# Side-chain replacements in a minibinder against the SH2 domain-containing protein 5 PID domain

The target is the PID domain of SH2 domain-containing protein 5 from *Pongo abelii*.

Target sequence: AQYVGLLPCGRPGHPGERVAGAAAAVGAEDCPRRRAVILKFSLQGLKIYSGEGEVLLMAHALRRILYSTWCPADCQFAFVARNPRSPASKFFCHLFVGSQPGEVQILHLLLCRSFQLAY

Starting binder sequence: SEEEEIFVSIARDVLEEFARENPGRHRLTQIREKGRPIIHLEWIDLSGNTYDINFIVEKEDGEYFFYLEMRKRPN

Modelled complex:
Amino acid sequence: AQYVGLLPCGRPGHPGERVAGAAAAVGAEDCPRRRAVILKFSLQGLKIYSGEGEVLLMAHALRRILYSTWCPADCQFAFVARNPRSPASKFFCHLFVGSQPGEVQILHLLLCRSFQLAY
Amino acid sequence: SEEEEIFVSIARDVLEEFARENPGRHRLTQIREKGRPIIHLEWIDLSGNTYDINFIVEKEDGEYFFYLEMRKRPN
Repeated sequence: AQYVGLLPCGRPGHPGERVAGAAAAVGAEDCPRRRAVILKFSLQGLKIYSGEGEVLLMAHALRRILYSTWCPADCQFAFVARNPRSPASKFFCHLFVGSQPGEVQILHLLLCRSFQLAY
Repeated sequence: SEEEEIFVSIARDVLEEFARENPGRHRLTQIREKGRPIIHLEWIDLSGNTYDINFIVEKEDGEYFFYLEMRKRPN
């Protein structure tokens, strides 16, 4: 997958509307900040590595992830999370672009299933 | 192991749900390669495109994880 960007999300609401707005804003500011990444999932959370898999770029415990969503038209997957060093009320949308719509759907389904099993 | 079986179960459930939501022909198999489980879904969509979808379950430093590989076969 390709990491596109990070947008503050001040209020968790209807996920589809918030993610769509965040995706549009990131797309409008699209620049050479896009980078290839590998997402590795565990029962403890989500880890995001560089495209070669050698460098851990970020990690989010499942309890810090509020929800995820996907958009097949743009091959987009996103989740909203609290960053570890941010106040509990501050949320950020992490946006990714997959190689095809099925990839982003599966990533979304995986997060949803992990929440069910972890809690 | 018991934890490995949890990861395999999650992978199967996710791929089965994907198959229910994406029309076509599906074949789900479980294999073991280099000591690690791989849950594979072959999906042939309504247009005749064939996809190979793999969840690979690995253990690193005592911690299990999986990652997804999805490829479209050349026509």

All structures and binding outcomes described here are computed predictions, not measurements.

## 1. Y51F+F65R

With Y51F+F65R, predicted binding is essentially unchanged from the starting design. On the binder's third strand, Phe51 rests against target Gln100 just as tyrosine does, so the hydroxyl seems dispensable. On the fourth strand, Arg65 keeps phenylalanine's contact with target Lys40, reaches Ser42 and hydrogen-bonds to Tyr49. It also brings positive charge near target Lys40 and Lys47, which may cancel those gains. The starting design stays.

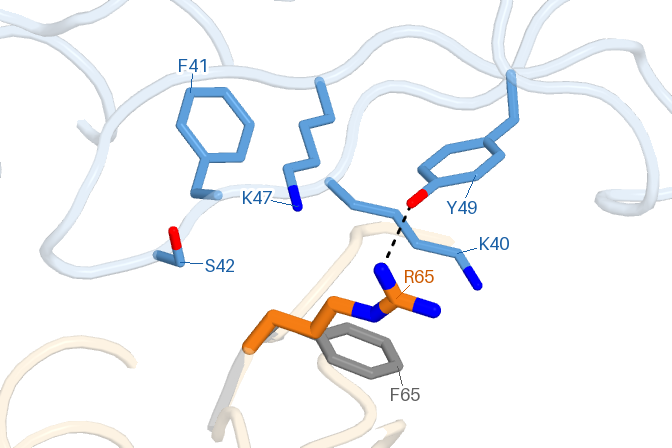
F65R beside target Lys40, Lys47 and Tyr49, with the old side chain in gray, the new one in orange and target residues in blue. Here and below, any dashes link polar atoms that lie close in one sampled model; the text follows the consensus of the predictions, so the two can differ.

## 2. E17A+E21Q+M70L

Computed binding goes down with E17A+E21Q+M70L. In the binder's helix, Glu17 lies against target Leu109 and forms a salt bridge with Arg113, whereas alanine has no charge and hardly reaches the leucine. Binder Gln21 preserves the hydrogen bond to target Gln105, and binder Leu70 keeps methionine's partners. The loss at position 17 is a plausible cause, though it is not tested alone. These replacements are dropped.

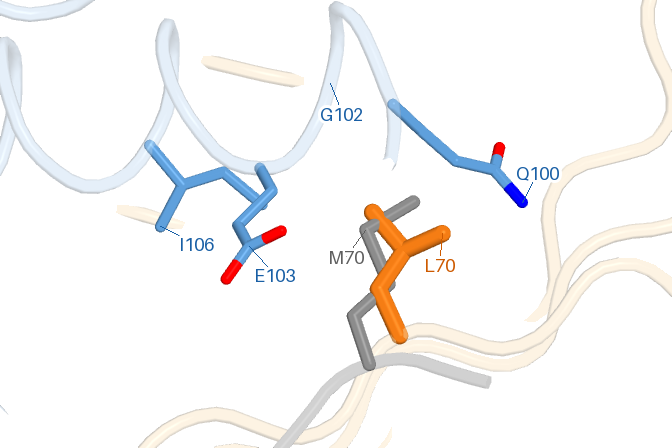
M70L with target Gln100, Gly102 and Glu103.

## 3. F18L+F65Q+Y67M

F18L+F65Q+Y67M is predicted to diminish binding greatly. In the starting design, binder Phe18 covers target Gly102, Gln105 and Ile106, binder Phe65 meets target Lys40, and binder Tyr67 grazes target Leu39. With all three rings replaced, the binder cannot be placed reliably, so there are no new contacts to show which change matters. The start remains the best design so far.

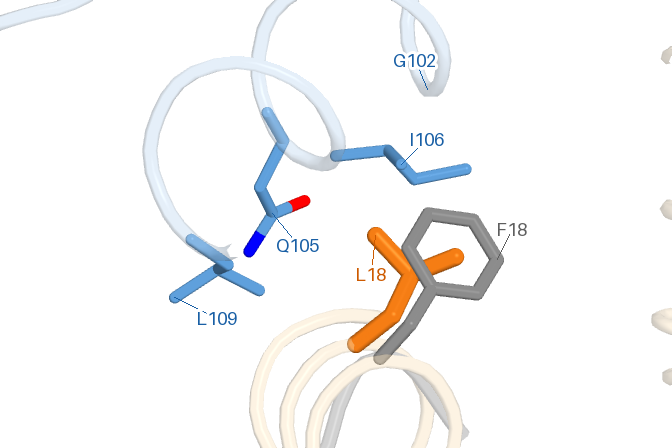
F18L with target Gly102, Gln105 and Ile106.

## 4. E60D+F66Y+M70K

E60D+F66Y+M70K leaves computed binding about level. Binder Tyr66 retains the backbone hydrogen bond to target Phe41 and the ring contacts with Phe41 and Leu110, and adds a hydrogen bond to target Ser114. Binder Lys70 leaves methionine's place beside target Gln100, Gly102 and Glu103 to hydrogen-bond with Ser99. Shortening binder Glu60 removes a marginal contact with target Lys40. Gains and losses may balance, and nothing is carried forward.

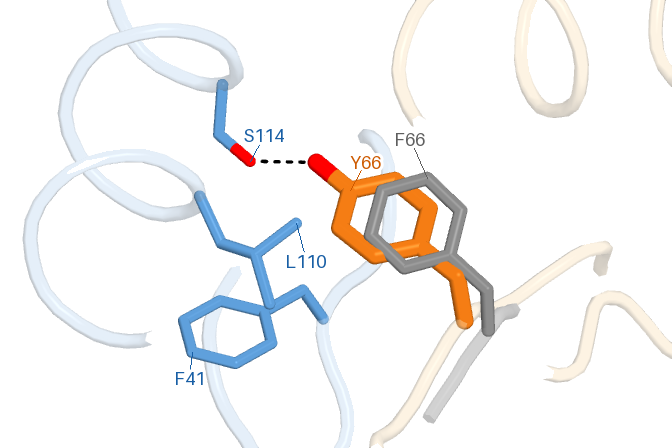
F66Y with target Phe41, Leu110 and Ser114.

## 5. F18V+I53F+Y64Q

Predicted binding is improved by F18V+I53F+Y64Q. Where binder Ile53 meets only target Ile106, the broader Phe53 also spans target Gln100 and Glu103. Binder Val18 gives up target Gly102 but holds Gln105 and Ile106, while binder position 64 stays at the fringe. Wider coverage by the new ring is a reasonable explanation, although the replacements are not separated. All three enter the best design so far.

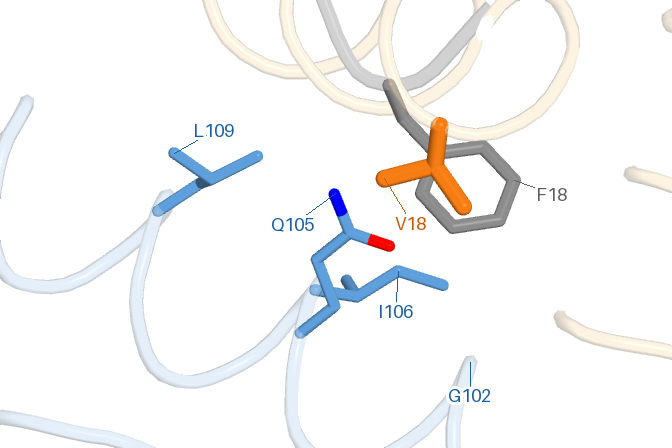
F18V with target Gly102, Gln105 and Ile106.

## 6. I10D+V14L+V18Y

The I10D+V14L+V18Y design is far inferior to design 5 by the score. Before the change, binder Ile10, Val14 and Val18 form a nonpolar stripe along the target helix, touching residues that include Ile106, Leu109, Leu110 and Leu117. Afterward, no trustworthy arrangement of the complex emerges. Burying aspartate's charge is generally costly, and the two larger side chains may fit poorly, but neither idea can be checked here. Design 5 is retained.

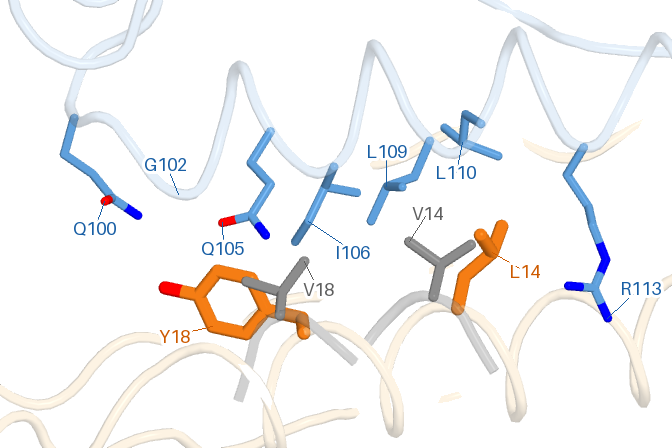
V14L and V18Y with target Gln105, Ile106, Leu109 and Leu110.

## 7. I6W+D13Y+V14F

Computed binding goes down sharply with I6W+D13Y+V14F. In design 5, binder Ile6 touches target Leu117, binder Asp13 pairs with target Arg113, and binder Val14 nestles among target Ile106, Leu109 and Leu110. The replacements remove a negative charge and add three bulky rings, which could crowd the two helices apart. The modelled placement is too uncertain to confirm this, and the set is discarded.

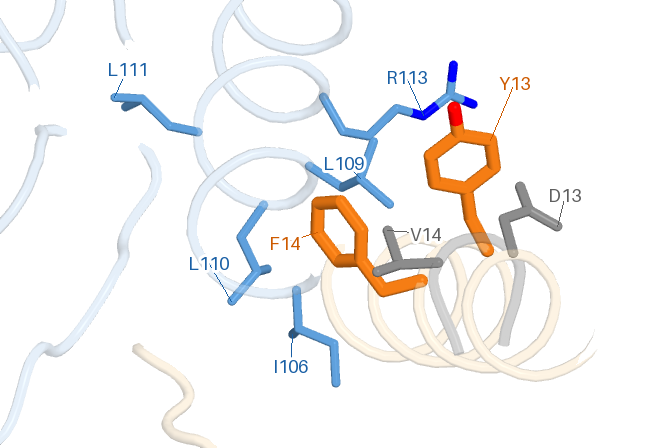
V14F and D13Y with target Ile106, Leu109, Leu110 and Arg113.

## 8. E3W+M70R

For E3W+M70R, predicted binding is greatly reduced. Binder Glu3 lies against target Leu43, but tryptophan finds no lasting partner there. Binder Arg70 keeps methionine's contact with target Ser99 and loses Glu103, despite their opposite charges. Elsewhere, binder Phe7 parts from target Leu43 and binder Val14 from target Leu110. These losses suggest that the binder's helix sits less snugly, so the cost may extend beyond the replaced residues. Neither replacement is kept.

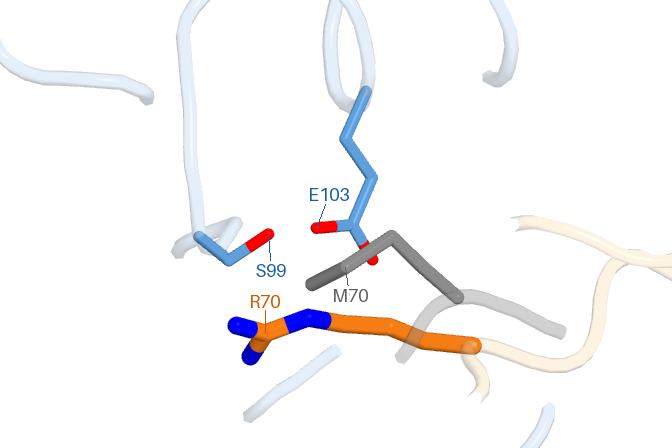
M70R with target Ser99 and Glu103.

## 9. F7Y+Q64Y+F66L

F7Y+Q64Y+F66L is predicted to diminish binding. Binder Tyr7 gains a hydrogen bond to the backbone of target Leu43 and a contact with Phe41, but loses target Leu117. Binder Leu66 maintains the backbone pairing with target Phe41 yet no longer reaches Leu110, and binder Tyr64 is peripheral. Binder Ile6 also loses target Leu117. Thinner contact with the target helix may outweigh the new bond in this combination, and design 5 stays.

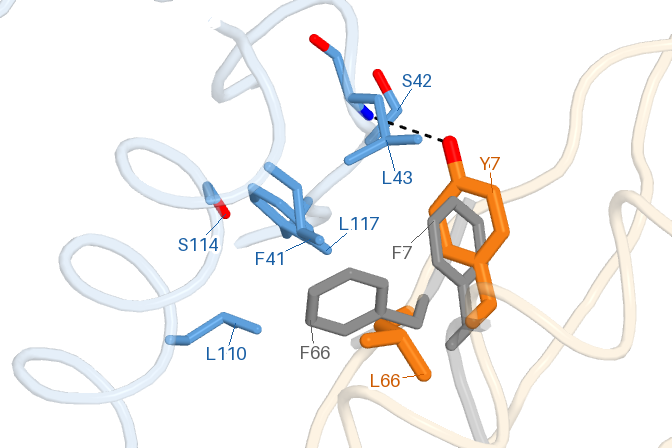
F66L and F7Y with target Phe41, Leu43, Leu110 and Leu117.

## 10. F53I+F66L+Y67I

By the score, F53I+F66L+Y67I is far inferior to the best design so far. Aliphatic side chains replace three rings on the binder's sheet: Phe53 beside target Gln100, Glu103 and Ile106, Phe66 beside target Phe41 and Leu110, and Tyr67 beside target Ile38 and Lys40. Losing that much surface at once may be the problem, but the resulting complex is too uncertain to interpret. None of these replacements goes forward.

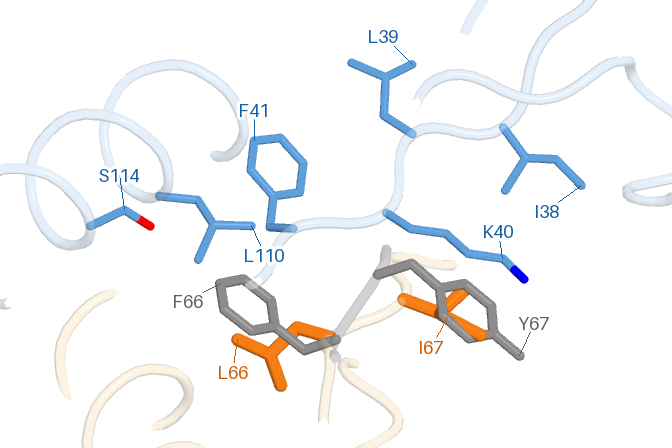
F66L and Y67I with target Ile38, Lys40, Phe41 and Leu110.

## 11. F53Q+E63V+Q64N

With F53Q+E63V+Q64N, computed binding goes down steeply. Binder Gln53 hydrogen-bonds to target Gln100 but gives up the ring's contacts with Glu103 and Ile106. Binder Val63 touches target Gln44 and cannot reproduce glutamate's salt bridge to target Lys47 or its hydrogen bond to Ser42. Binder Asn64 remains marginal. The design probably suffers from losing nonpolar cover at one site, charge pairing at another, or both, and it is set aside.

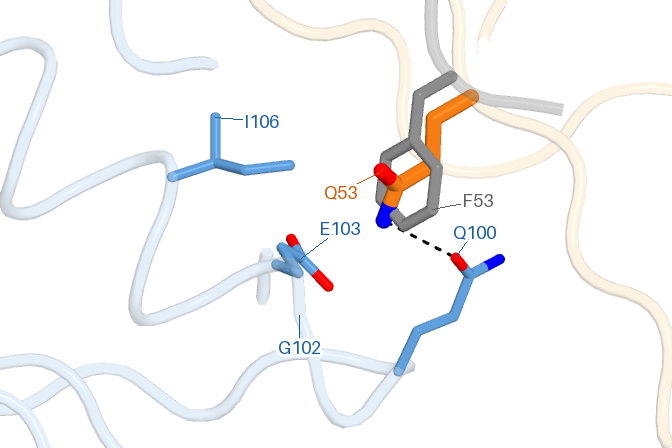
F53Q with target Gln100, Glu103 and Ile106.

## 12. Y51F+F53I+M70F

Predicted binding is about the same after Y51F+F53I+M70F. Binder Phe51 still meets target Gln100, while binder Ile53 retreats to target Ile106 alone. Binder Phe70, replacing a methionine near target Ser99 and Glu103, now covers Gln100, Glu103 and Ile106, the very patch that binder Phe53 covers in design 5. This suggests that a ring from either strand can serve that surface. With no clear gain, design 5 remains the reference.

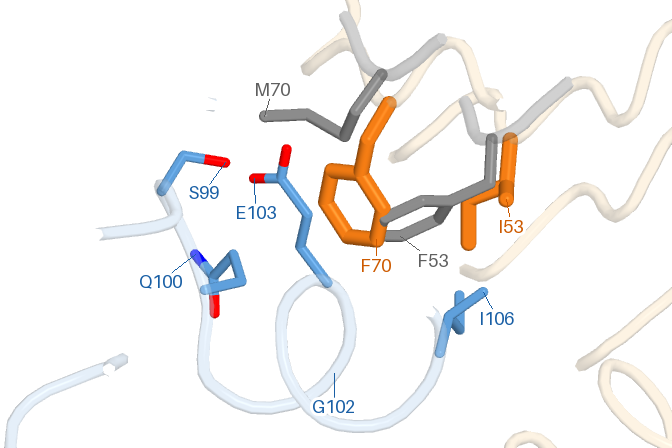
M70F and F53I with target Gln100, Glu103 and Ile106.

## 13. E63Y+F66Y

E63Y+F66Y reduces predicted binding. Binder Tyr66 keeps phenylalanine's contacts and adds hydrogen bonds to target Ser114 and the backbone of Leu110. Binder Tyr63 still hydrogen-bonds to target Ser42, but merely leans on Lys47 where glutamate forms a salt bridge. The bridge between binder Asp13 and target Arg113 also disappears. Since F66Y is part of a neutral combination in design 4, lost charge pairing seems the likelier cause. Both replacements are dropped.

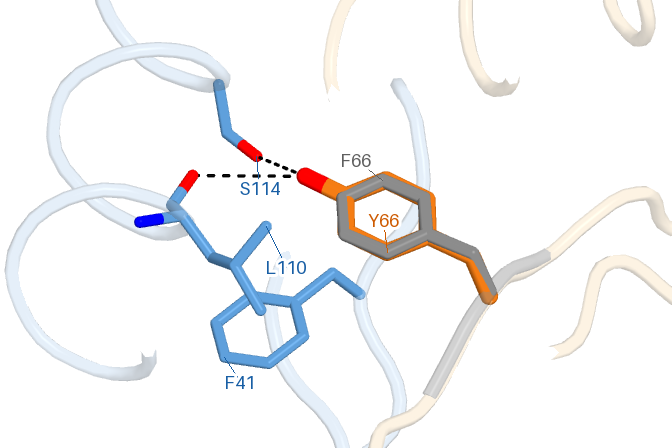
F66Y with target Phe41, Leu110 and Ser114.

## 14. F53R+Q64L

The pair F53R+Q64L is predicted to diminish binding by a large margin. Binder Arg53 hydrogen-bonds to the target loop at Ser99 and Gln100 but abandons Glu103 and Ile106. Binder Leu64, like the glutamine before it, only skims the target. As in design 11, polar bonds from position 53 appear to be a poor substitute for nonpolar contact with target Ile106. Design 5 is kept.

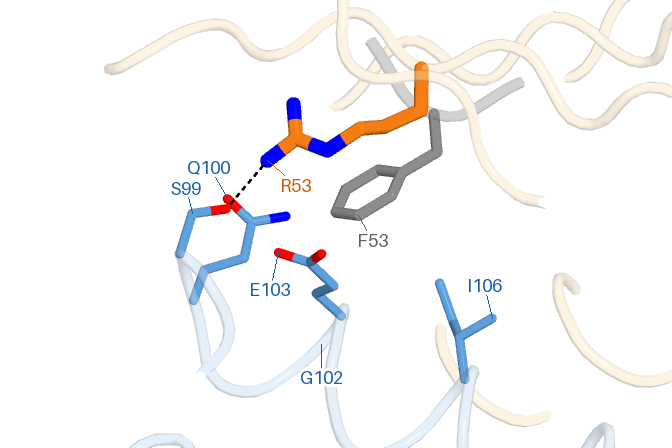
F53R with target Ser99, Gln100, Glu103 and Ile106.

## 15. E21Y+W43L

Predicted binding is strongly reduced with E21Y+W43L. Binder Tyr21 lies against target Gln105 without making glutamate's hydrogen bond. On the binder's second strand, Trp43 contacts target Gly102, whereas the smaller leucine only brushes target Gln100. More distant contacts go too, including the salt bridge from binder Asp13 to target Arg113. Either replacement could unsettle the fit, though the local changes alone do not clearly explain so large a drop. Neither is adopted.

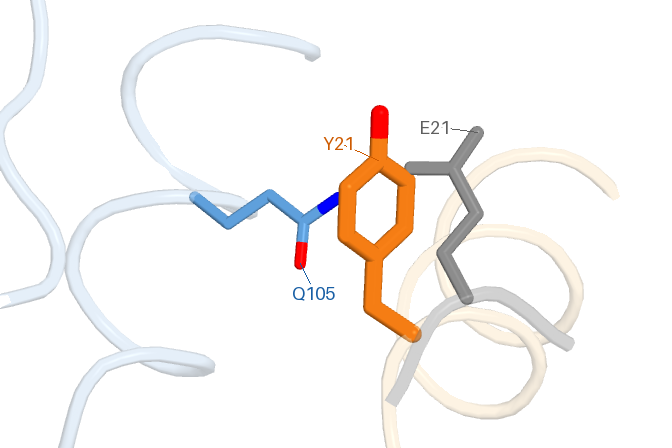
E21Y with target Gln105.

## 16. F7Y+I10M

F7Y+I10M is predicted to boost binding over design 5. Binder Tyr7 gives up target Ser42 and Leu117, but stays against Leu43 and hydrogen-bonds to its backbone. The flexible, nonpolar binder Met10 keeps isoleucine's contacts with target Arg113 and Leu117, and binder Val14 now reaches that arginine too. The new hydrogen bond may help, but it also appears in design 9, so it does not guarantee a gain. Both replacements join the best design so far.

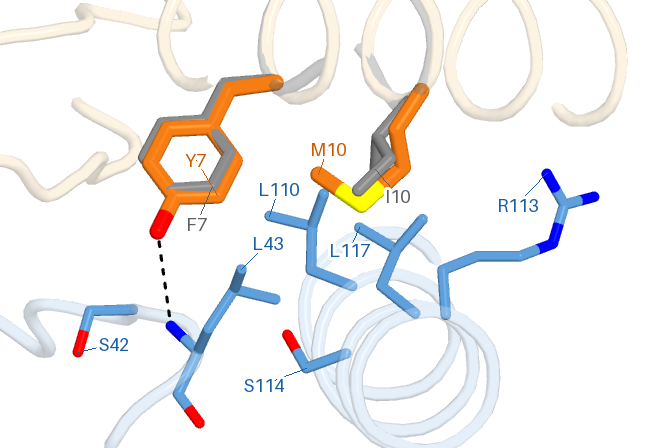
I10M and F7Y with target Leu43, Arg113 and Leu117.

## 17. V18F+F66L+Y67I

Relative to design 16, computed binding goes down with V18F+F66L+Y67I. Binder Phe18 adds target Gly102 to valine's partners, and binder Ile67 keeps tyrosine's contacts with target Ile38 and Lys40. Binder Leu66 holds the backbone bond to target Phe41 but loses the ring's contacts with Phe41 and Leu110. Binder Val14 and Leu15 also slip away from target Ile106. These nonpolar losses might contribute, but they do not single out a cause. Design 16 stays.

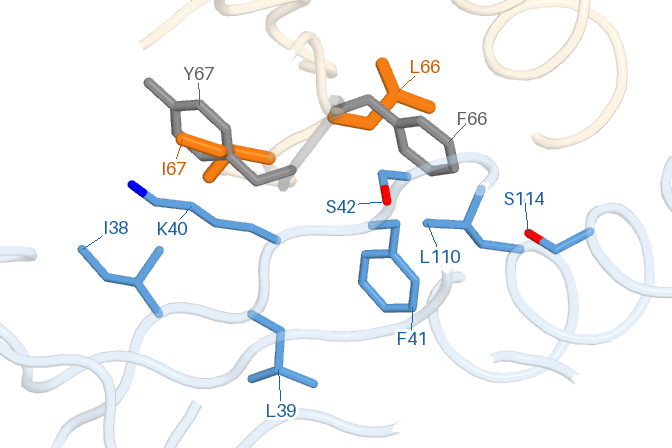
F66L and Y67I with target Ile38, Lys40, Phe41 and Leu110.

## 18. V18F+F55I+F66L

V18F+F55I+F66L is slightly superior to design 16 by the score. Binder Phe18 again gains target Gly102, and binder Leu66 again keeps only its backbone bond. Binder Ile55 scarcely reaches target Leu110, which phenylalanine contacts, while binder Met10 extends onto target Leu110 and Ser114.

This design differs from design 17 only in having Ile55 and retaining Tyr67 on the binder. The smaller residue at 55, the ring at 67, or both may therefore tip the balance, though the contacts do not show why. It becomes the best design so far.

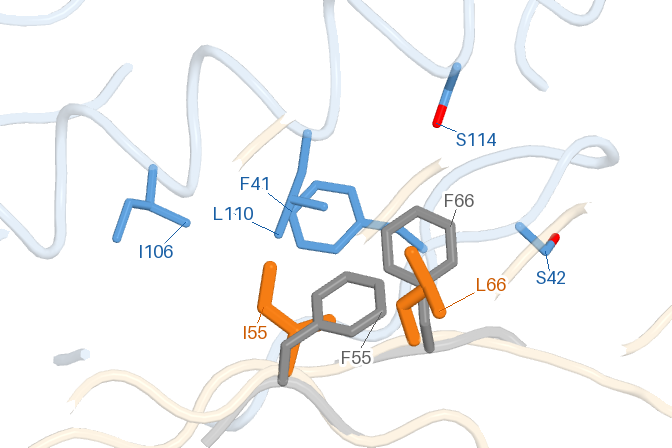
F66L and F55I with target Phe41, Ile106 and Leu110.

## 19. Y7T+V14R+L66Q

With Y7T+V14R+L66Q, predicted binding is reduced. The short binder Thr7 loses tyrosine's hold on target Ser42 and Leu43, including the hydrogen bond. Binder Arg14 keeps valine's partners and bonds to the backbone of target Leu109 and Leu110, while binder Gln66 keeps the strand pairing and adds contact with target Phe41 and Leu110. However, binder Met10 withdraws from target Leu110, Arg113 and Ser114. The losses at positions 7 and 10 plausibly outweigh the additions, and design 18 stays.

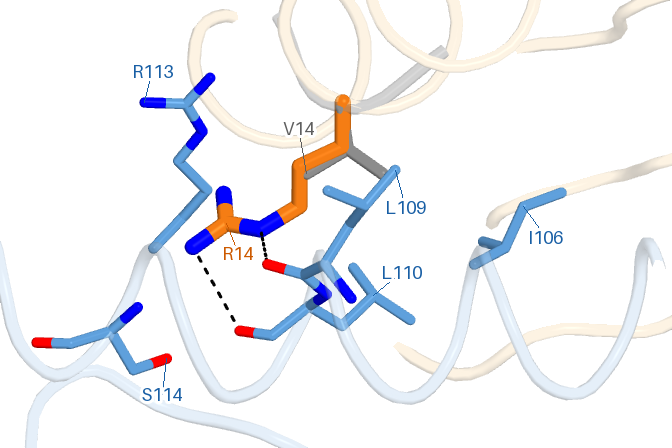
V14R with target Leu109, Leu110 and Arg113.

## The best design and what the target wants

Design 18 is the best overall, with a confidently modelled interface and predicted binding far above that of the start. It carries F7Y+I10M+I53F+F55I+Y64Q+F66L, with position 18 back at its original phenylalanine.

Final binder sequence: SEEEEIYVSMARDVLEEFARENPGRHRLTQIREKGRPIIHLEWIDLSGNTYDFNIIVEKEDGEQFLYLEMRKRPN

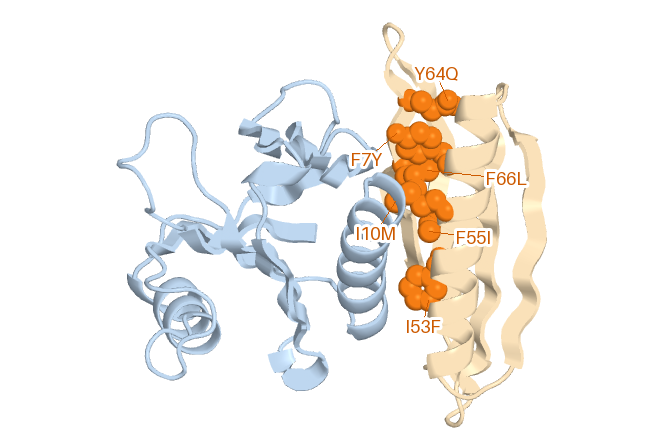
The whole final complex, with the target in pale blue, the binder in pale orange and side chains that differ from the start as orange spheres.

The predictions favor a binder helix that lays a nonpolar stripe along the target helix from Gly102 to Leu117. On the binder, that means methionine or isoleucine at 10, a compact valine at 14, and phenylalanine or valine at 18. An aromatic residue at binder position 7 covers target Leu43, and tyrosine can also bond to its backbone.

On the binder's sheet, they favor a ring over target Gln100 and Ile106, supplied by Phe53 or, in one comparable design, Phe70. Binder Leu68 adds nonpolar contact with target Ile106 and Leu107, and binder Tyr67 rests on target Ile38. Binder position 66 pairs with target Phe41 through the backbone and accepts phenylalanine, tyrosine or leucine, depending on the accompanying replacements. Around this core, the favored designs keep acidic binder residues: Glu63 for target Lys47, Asp13 or Glu17 for target Arg113, and Glu21 for target Gln105.

The predictions disfavor combinations that put a polar residue at binder position 53, charge at 10, a larger side chain at 14 or a small one at 7, as well as those that remove the acids at the rim or strip three interface rings at once. Because every design changes several residues, these preferences are inferences. Together they favor preserving nonpolar fit and charge pairing over adding hydrogen bonds at their expense.